# A nanobody against an Escherichia coli fimbrial chaperone

Target, a fimbrial biogenesis chaperone from Escherichia coli (possibly one domain of it): MNVPKKVDDAYKALIFSKSENQVHVKNPTPYYITMNDVKINEKSITSIKDFMVSPFSTLIIPEKNAKTISYSTINDYGGKTPTQNIKL

Starting binder, a 124-residue nanobody: DVQLVESGGGLVQPGGSLRLSCAYSGSIGSRFFTDWYRQAPGKERELVAGIMIDSANGADSTNYADSVKGRFTISRDSAKNTVYLQMNSLKPEDTAVYYCNALIARDDSVYNYWGQGTQVTVSS

Predicted structure:
């Protein structure tokens, strides 16, 4: 997987993993990545309010028994990136 | 290339302790993630603990699955190129194969490396 050179492509580099009660979102890029329209198991998330993942950091989303996550991101110009669908 | 070798697994009684080691070799860089995952028979692989190592700023960050928080501690010894998982107060549900994973971002690429695993068995 390639680390993007521009923030608009950074969403492609997010890495997802899970435990029984959590989803972990790793950002291995030097960019802030703000996720939008996040759904886990096809349901909108209410357990957290802030979906910004700092550079070289992990965001933890408390969600039980996660099987899927979908998301888009908001680029520097206010536009949305294509929705990504990830099987956990 | 980067290689990861786990060690320290074994058989232990409930309430006991084990220390897993993940030795990494090769050019890994100054910033990378090293995670421990586990997989029990018939279950999906799950994240146990992770550490983001930032040698340039001297600031590491750690995260834990809820099921191990307070019992397991992830740490590193950069002089030995090793990441550790100290497992205390072990329970039968901790029985699994434990895998070390490294995630390295450099040169416009993300490199993902896995060890071969080490068995931990918690039983009377």
């Amino acid at each position: 997987m390639n680390v993007p050179k521009k923030v608009d492509d950074a969403y492609k580099a997010l890495i997802f993993s899970k435990s029984e009660n959590q989803v972990h979102v790793k950002n291995p890029t030097p960019y802030y990545i703000t996720m939008n329209d996040v759904k886990i198991n096809e349901k909108s998330i209410t357990s957290i309010k802030d979906f910004m993942v700092s550079p070289f950091s992990t965001l933890i989303i408390p969600e039980k028994n996660a099987k899927t996550i979908s998301y888009s991101t908001i680029n520097d110009y206010g536009g949305k990136t294509p929705t990504q669908n990830i099987k956990l | 290339d980067v290689q990861l070798v786990e060690s320290g697994g074994g058989l232990v009684q409930p309430g006991g302790s084990l220390r897993l080691s993940c030795a990494y070799s090769g050019s890994i860089g100054s910033r990378f993630f090293t995670d421990w995952y586990r997989q029990a028979p018939g279950k999906e692989r799950e994240l146990v603990a992770g550490i983001m190592i930032d040698s340039a700023n001297g600031a590491d960050s750690t995260n834990y699955a809820d099921s191990v928080k307070g019992r397991f501690t992830i740490s590193r010894d950069s002089a030995k190129n090793t990441v550790y998982l100290q497992m205390n107060s072990l329970k039968p549900e901790d029985t699994a194969v434990y895998y070390c994973n490294a995630l390295i971002a450099r040169d416009d690429s993300v490199y993902n490396y896995w060890g071969q695993g080490t068995q931990v068995t918690v039983s009377s």

The site spans the target's N-terminal segment, a strand surface including Ile15, His24 and Lys26, the loop around Pro28, and nearby Phe56. The binder meets it with its framework and its CDR1, CDR2 and CDR3 loops. Numbering runs sequentially along each chain and follows no antibody scheme.

All structures and binding effects here are computed, not measured in a laboratory. Each variant changes the current lead, initially the starting binder, and is compared with it.

## Around CDR3

After R31K, A105E and D108G, how well does the binder bind? Better than before, by prediction, so this variant becomes the current lead. Binder Lys31 lies against target Phe56, as arginine did. The longer Glu105 keeps alanine's contact with target Pro28 and also reaches Pro30. Gly108 gives up aspartate's backbone hydrogen bond to target Val3 and its contact with Lys5, and only grazes Val7. No single change can be given the credit.

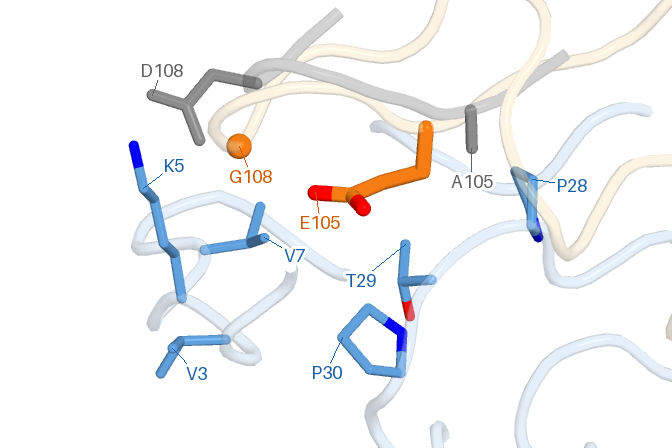
A105E and D108G near target Val3, Lys5, Pro28 and Pro30, with old side chains gray, new ones orange and target residues blue. Only one of the repeated predictions is pictured each time, with dashes for its possible hydrogen bonds; the text follows the consensus of the predictions, so the two can differ.

Is the D107Y variant worth pursuing? Not for binding, which is predicted to be about the same, so the current lead stays. Neither aspartate nor tyrosine holds a steady contact with the target, which may explain why such different side chains are interchangeable.

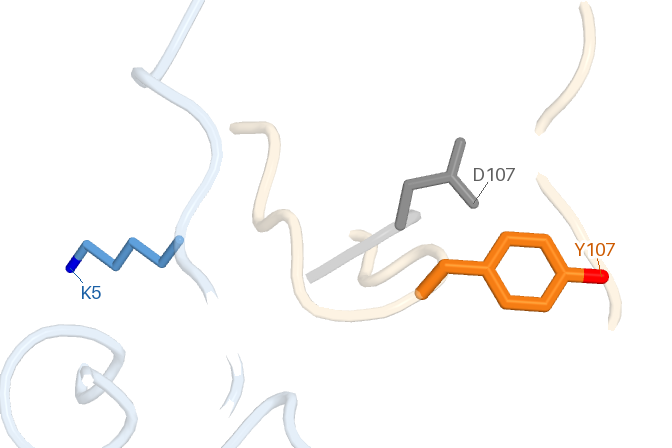
D107Y with target Lys5.

Is binding lower or higher after E105D? Lower, in the prediction, and the change is dropped. Binder Glu105 rests on target Pro28 and Pro30, whereas aspartate only brushes that loop and Phe56. The charge is the same, so the likely cost is the lost methylene group, which shortens the reach toward the proline rings.

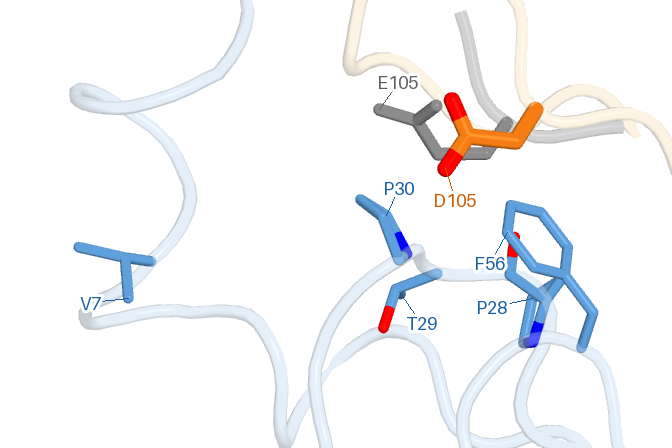
E105D beside target Pro28, Thr29, Pro30 and Phe56.

Is the V110A version a better binder than the current lead? No, it is predicted to be poorer and is set aside. Both side chains touch target Pro28, but alanine has less nonpolar surface to bury, a plausible reason for the decline.

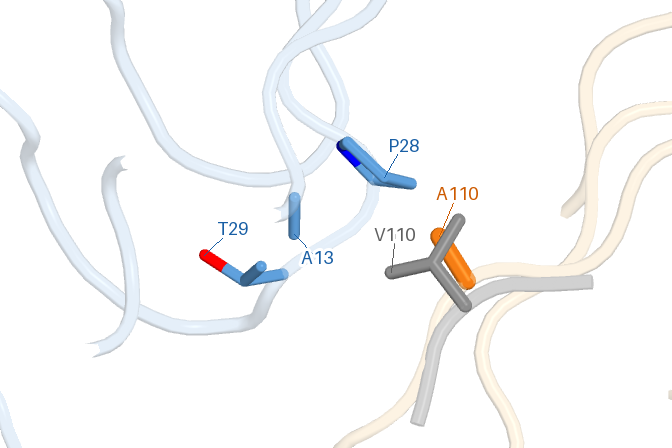
V110A near target Ala13, Pro28 and Thr29.

## CDR1 and the neighboring CDR3 positions

Would you keep F33T or drop it? Drop it, as predicted binding suffers badly. Binder Phe33 spreads across target Lys26, Asn27, Pro28, Phe56 and Ser57. With threonine, the binder cannot be placed reliably on the target. A small polar side chain probably cannot replace the broad ring.

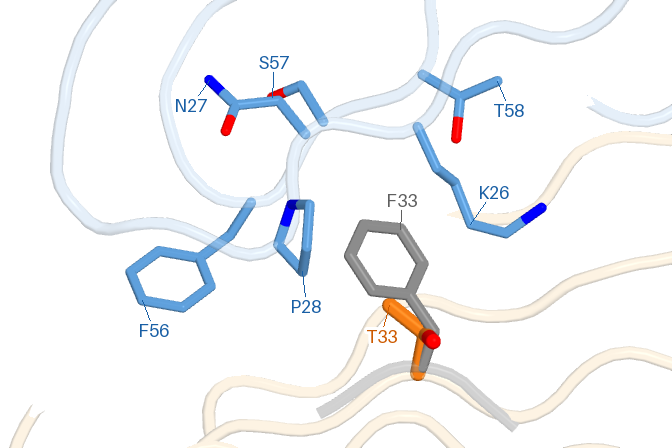
F33T, laid onto the earlier design's pose, near target Lys26, Asn27, Pro28 and Phe56.

How well does the binder bind with F33Q, E105F and D107Y together? Far less well, by prediction, and none of these changes is kept. Again no dependable binding position emerges, so the new contacts are unknown. Losing binder Phe33 is the likeliest cause, given the threonine result, but this variant cannot separate the changes.

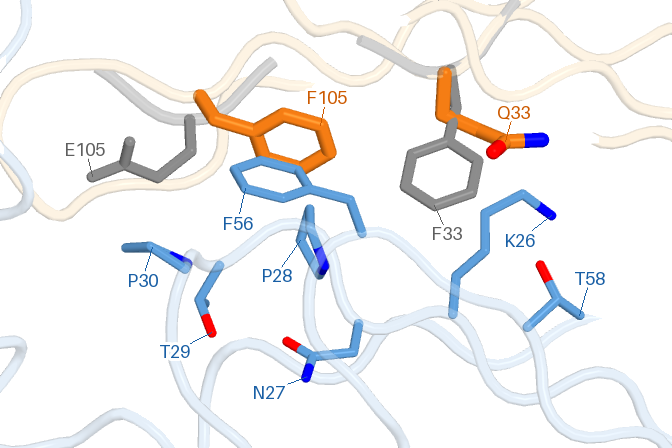
F33Q and E105F, laid onto the earlier design's pose, near target Lys26, Pro28, Pro30 and Phe56.

Is the variant with K31N, L103D and E105F worth pursuing? Not for binding, which is computed to be about unchanged, so the current lead stays. Binder Asn31 still meets target Phe56. Leu103 lies against target Ile15, Lys26 and Pro28; aspartate keeps Ile15, loses Pro28 and forms a salt bridge with Lys26. Binder Phe105 leaves target Pro28 but covers Thr29, Pro30 and Tyr31. Gains and losses may be cancelling.

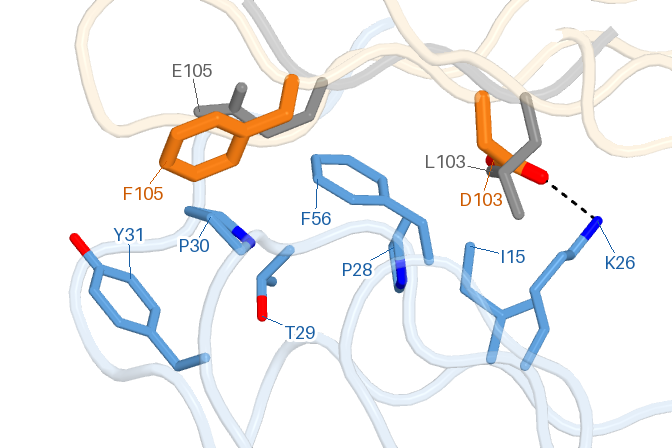
E105F and L103D near target Ile15, Lys26, Pro28, Pro30 and Tyr31.

Is binding lower or higher after K31N alone? It is predicted to be lower, so lysine stays. Both residues touch target Phe56, and the contacts do not explain the difference. Lysine's long, positively charged chain may suit an aromatic ring better. The result also suggests that L103D and E105F together offset this loss in the previous variant.

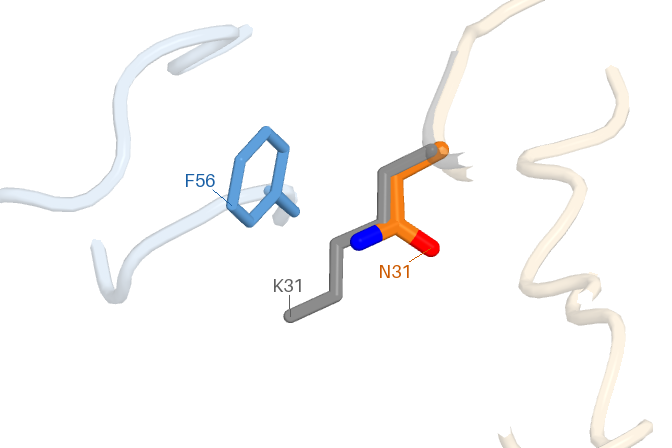
K31N beside target Phe56.

## CDR3 between target Ile15 and Pro30

Is the E105Y version a better binder than the current lead? Yes, according to the prediction, and it becomes the current lead. Glutamate touches target Pro28 and Pro30, while tyrosine lies on Thr29 and Pro30. Aromatic rings stack well against proline, which may outweigh binder Leu103 also losing its contact with target Pro28.

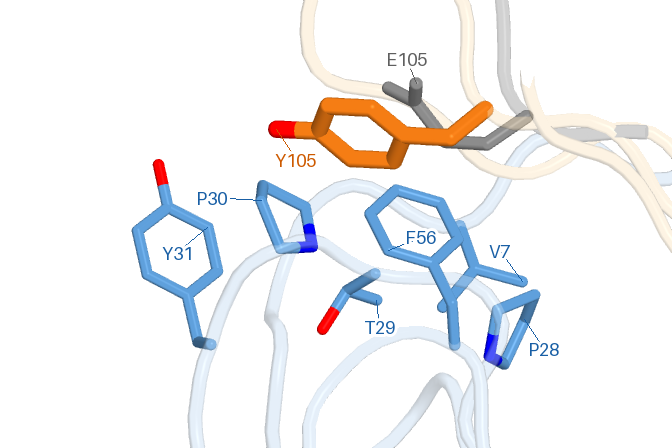
E105Y beside target Pro28, Thr29, Pro30 and Tyr31.

Would you keep L103Y or drop it? Drop it, since modelled binding suffers. Leucine touches target Ile15 and Lys26, but tyrosine keeps only Ile15, and binder Tyr37 loses its hydrogen bond to target Lys26. New contacts from binder Tyr105 to target Pro28 and from binder Val110 to target Ala13 do not compensate. The ring may be too bulky beside the lysine.

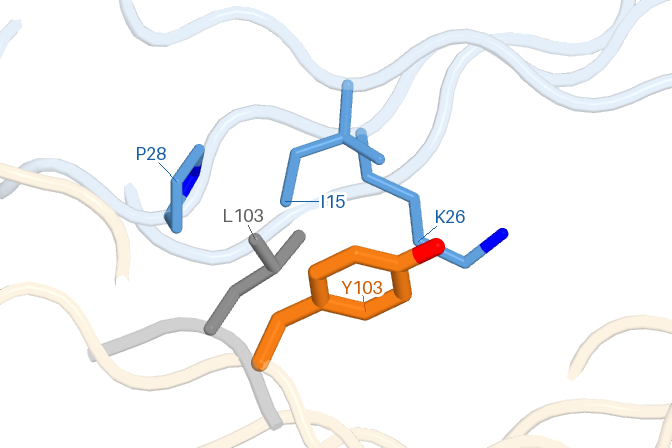
L103Y near target Ile15, Lys26 and Pro28.

After I104F, how well does the binder bind? The prediction is better than before, making this variant the current lead. Isoleucine has no steady target contact, and phenylalanine only skims target Pro28. Elsewhere, binder Tyr37 gains a hydrogen bond to target Ser17, binder Leu103 regains target Pro28, and binder Tyr105 reaches target Ala13, though binder Val110 leaves that proline. The benefit is probably indirect, through how CDR3 sits.

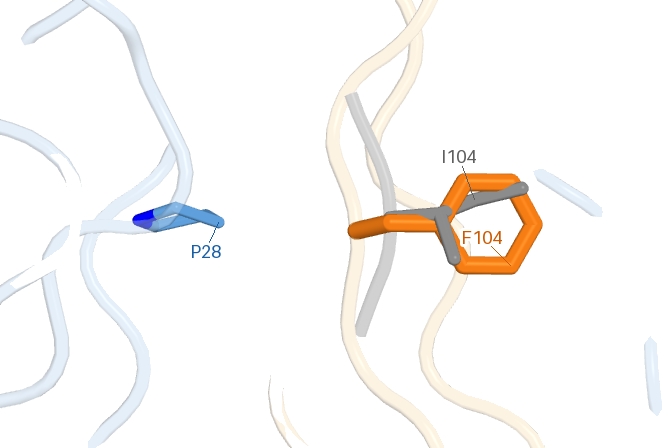
I104F near target Pro28.

## Across the CDR1 and CDR3 surfaces

Is the F33V variant worth pursuing? No, it is predicted to bind far worse. Valine retains target Lys26 and Phe56 but misses Asn27, Pro28 and Ser57. Binder Tyr37 loses its hydrogen bonds to target Ser17 and Lys26, and binder Tyr113 leaves target Val3. Binder Met52 and Tyr105 pick up target Ser57 and Tyr31, respectively, without rescuing it. Being nonpolar is apparently not enough at this position.

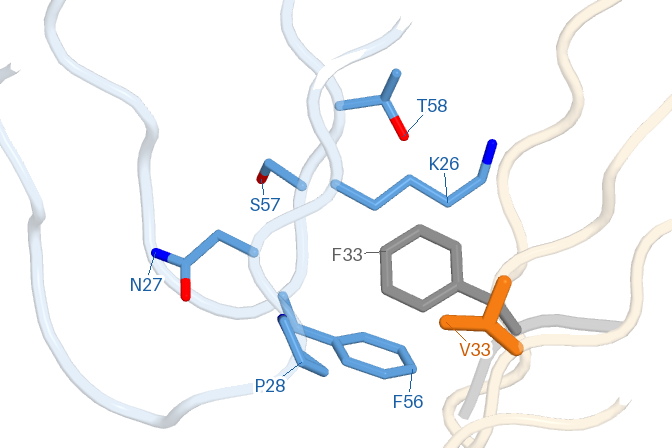
F33V near target Lys26, Asn27, Pro28, Phe56 and Ser57.

Is binding lower or higher after L103D, Y105F and S109I? Lower, as computed, so all are discarded. Binder Asp103 again forms a salt bridge with target Lys26 and loses Pro28. Phe105 trades target Ala13 and Pro28 for Tyr31. Ile109 settles against target Pro4, which serine only brushed. Binder Tyr37 loses its hydrogen bonds, and binder Val110 shifts from target Ile15 to Pro28. The blame cannot be assigned, but an added salt bridge does not guarantee a predicted gain.

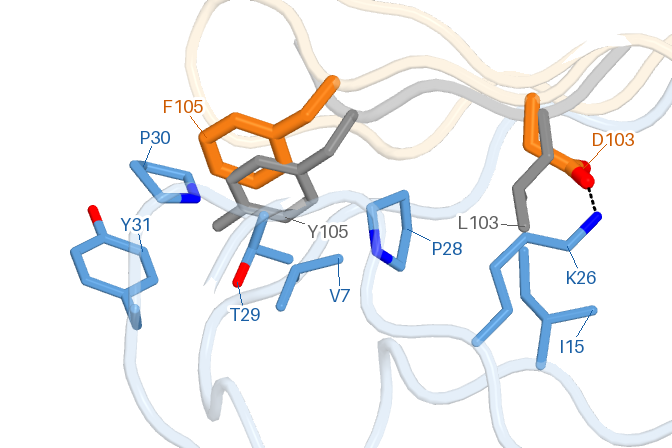
Y105F and L103D near target Ile15, Lys26, Pro28, Pro30 and Tyr31.

Is V110A, now in a lead carrying Phe104 and Tyr105, the better binder? No, it is predicted to be poorer and is dropped. Here binder Val110 touches target Val7, Ala13 and Ile15 and makes a backbone hydrogen bond to Lys5. Alanine keeps only Ala13. Binder Gly108 also loses its backbone bond to target Val7, while binder Tyr111 and Tyr113 leave target Pro4 and Asn2, respectively. Valine's nonpolar bulk seems useful in both settings, and here may help hold the target's N-terminal segment alongside CDR3.

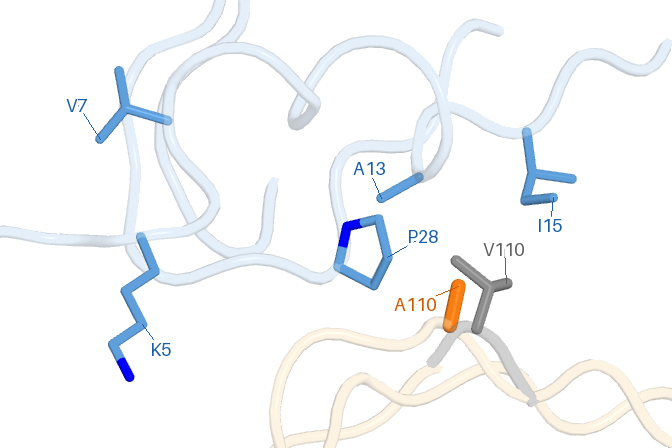
V110A near target Lys5, Val7, Ala13 and Ile15.

Would you keep N112W or drop it? Drop it, because predicted binding falls. Asparagine only grazes target Asn2 and Ile15, while tryptophan rests against Ile15. However, binder Tyr37 loses its hydrogen bond to target Lys26, and binder Tyr113 leaves target Val3. The large ring may gain its contact by displacing its neighbors.

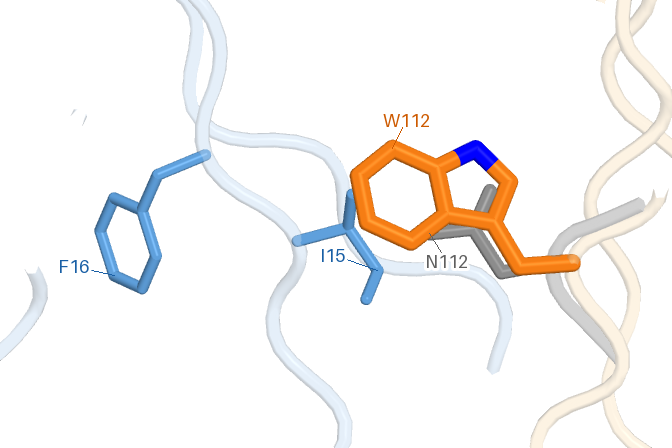
N112W near target Ile15 and Phe16.

After F33I, how well does the binder bind? Far less well, the modelling suggests, so phenylalanine stays. Isoleucine keeps target Lys26, Pro28 and Phe56 but not Asn27 or Ser57. As with valine, binder Tyr37 loses its hydrogen bonds while binder Met52 gains target Ser57. Binder Tyr105 exchanges target Ala13 for Tyr31. Even a sizeable branched side chain seems unable to stand in for the flat ring.

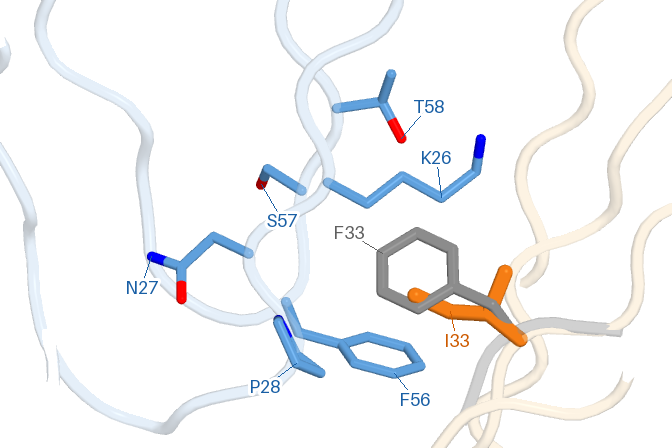
F33I near target Lys26, Asn27, Pro28, Phe56 and Ser57.

Is the N112R variant worth pursuing? No, it is expected to bind worse. Arginine makes only glancing contact with target Ile15. Binder Phe33 loses target Asn27 and binder Tyr37 loses its hydrogen bonds, while binder Tyr105 and Val110 gain target Tyr31 and Pro28, respectively. As with tryptophan, a larger side chain appears to unsettle the surrounding interface.

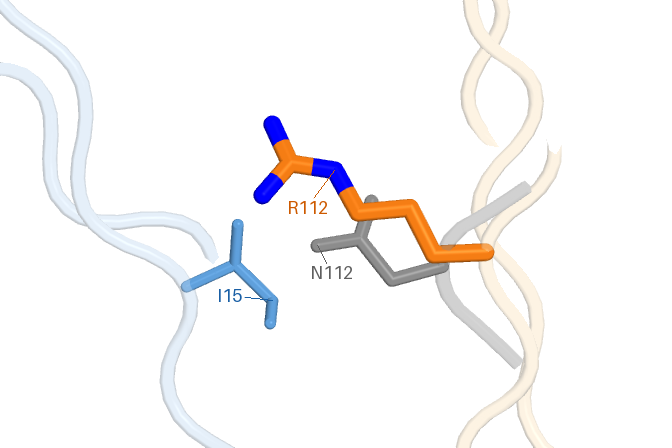
N112R near target Ile15.

## The whole interface

The best design overall carries R31K, I104F, A105Y and D108G. It is predicted to bind far better than the starting binder, with a confidently modelled interface.

Its sequence: DVQLVESGGGLVQPGGSLRLSCAYSGSIGSKFFTDWYRQAPGKERELVAGIMIDSANGADSTNYADSVKGRFTISRDSAKNTVYLQMNSLKPEDTAVYYCNALFYRDGSVYNYWGQGTQVTVSS

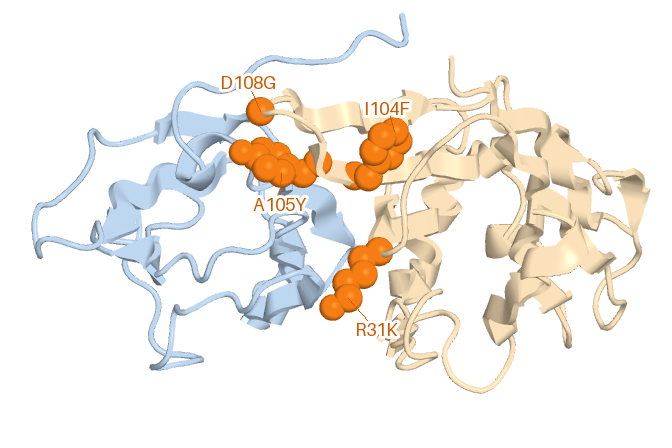
The final complex, with the target pale blue, the binder pale orange and side chains that differ from the start as orange spheres.

What does this target want from a binder? Above all, the predictions favor phenylalanine at binder position 33, covering target Lys26 to Pro28 and Phe56. Beside it, they prefer lysine to asparagine at 31.

In CDR3, they favor a medium-sized nonpolar leucine at 103, phenylalanine at 104, an aromatic tyrosine at 105 against the target's proline loop, and valine at 110 against target Val7, Ala13 and Ile15. Binder Gly108 and Val110 pair through the backbone with the target's N-terminal segment, though glycine is never tested alone. Position 107 accepts aspartate or tyrosine.

The modelled interface also rests on polar contacts whose binder residues are never varied. Binder Asp35 and Tyr37 engage target Lys26, and binder Glu44 forms salt bridges with target Lys18 and Lys67. Binder Asn63 and Asp66 hydrogen-bond to target His24 and Gln22, respectively.

The predictions argue against smaller or nonaromatic residues at 33, aspartate at 105, alanine at 110, and bulkier residues at 103 or 112. They also warn against changes that cost binder Tyr37 its hydrogen bond to target Lys26, a loss shared by many of the poorer variants.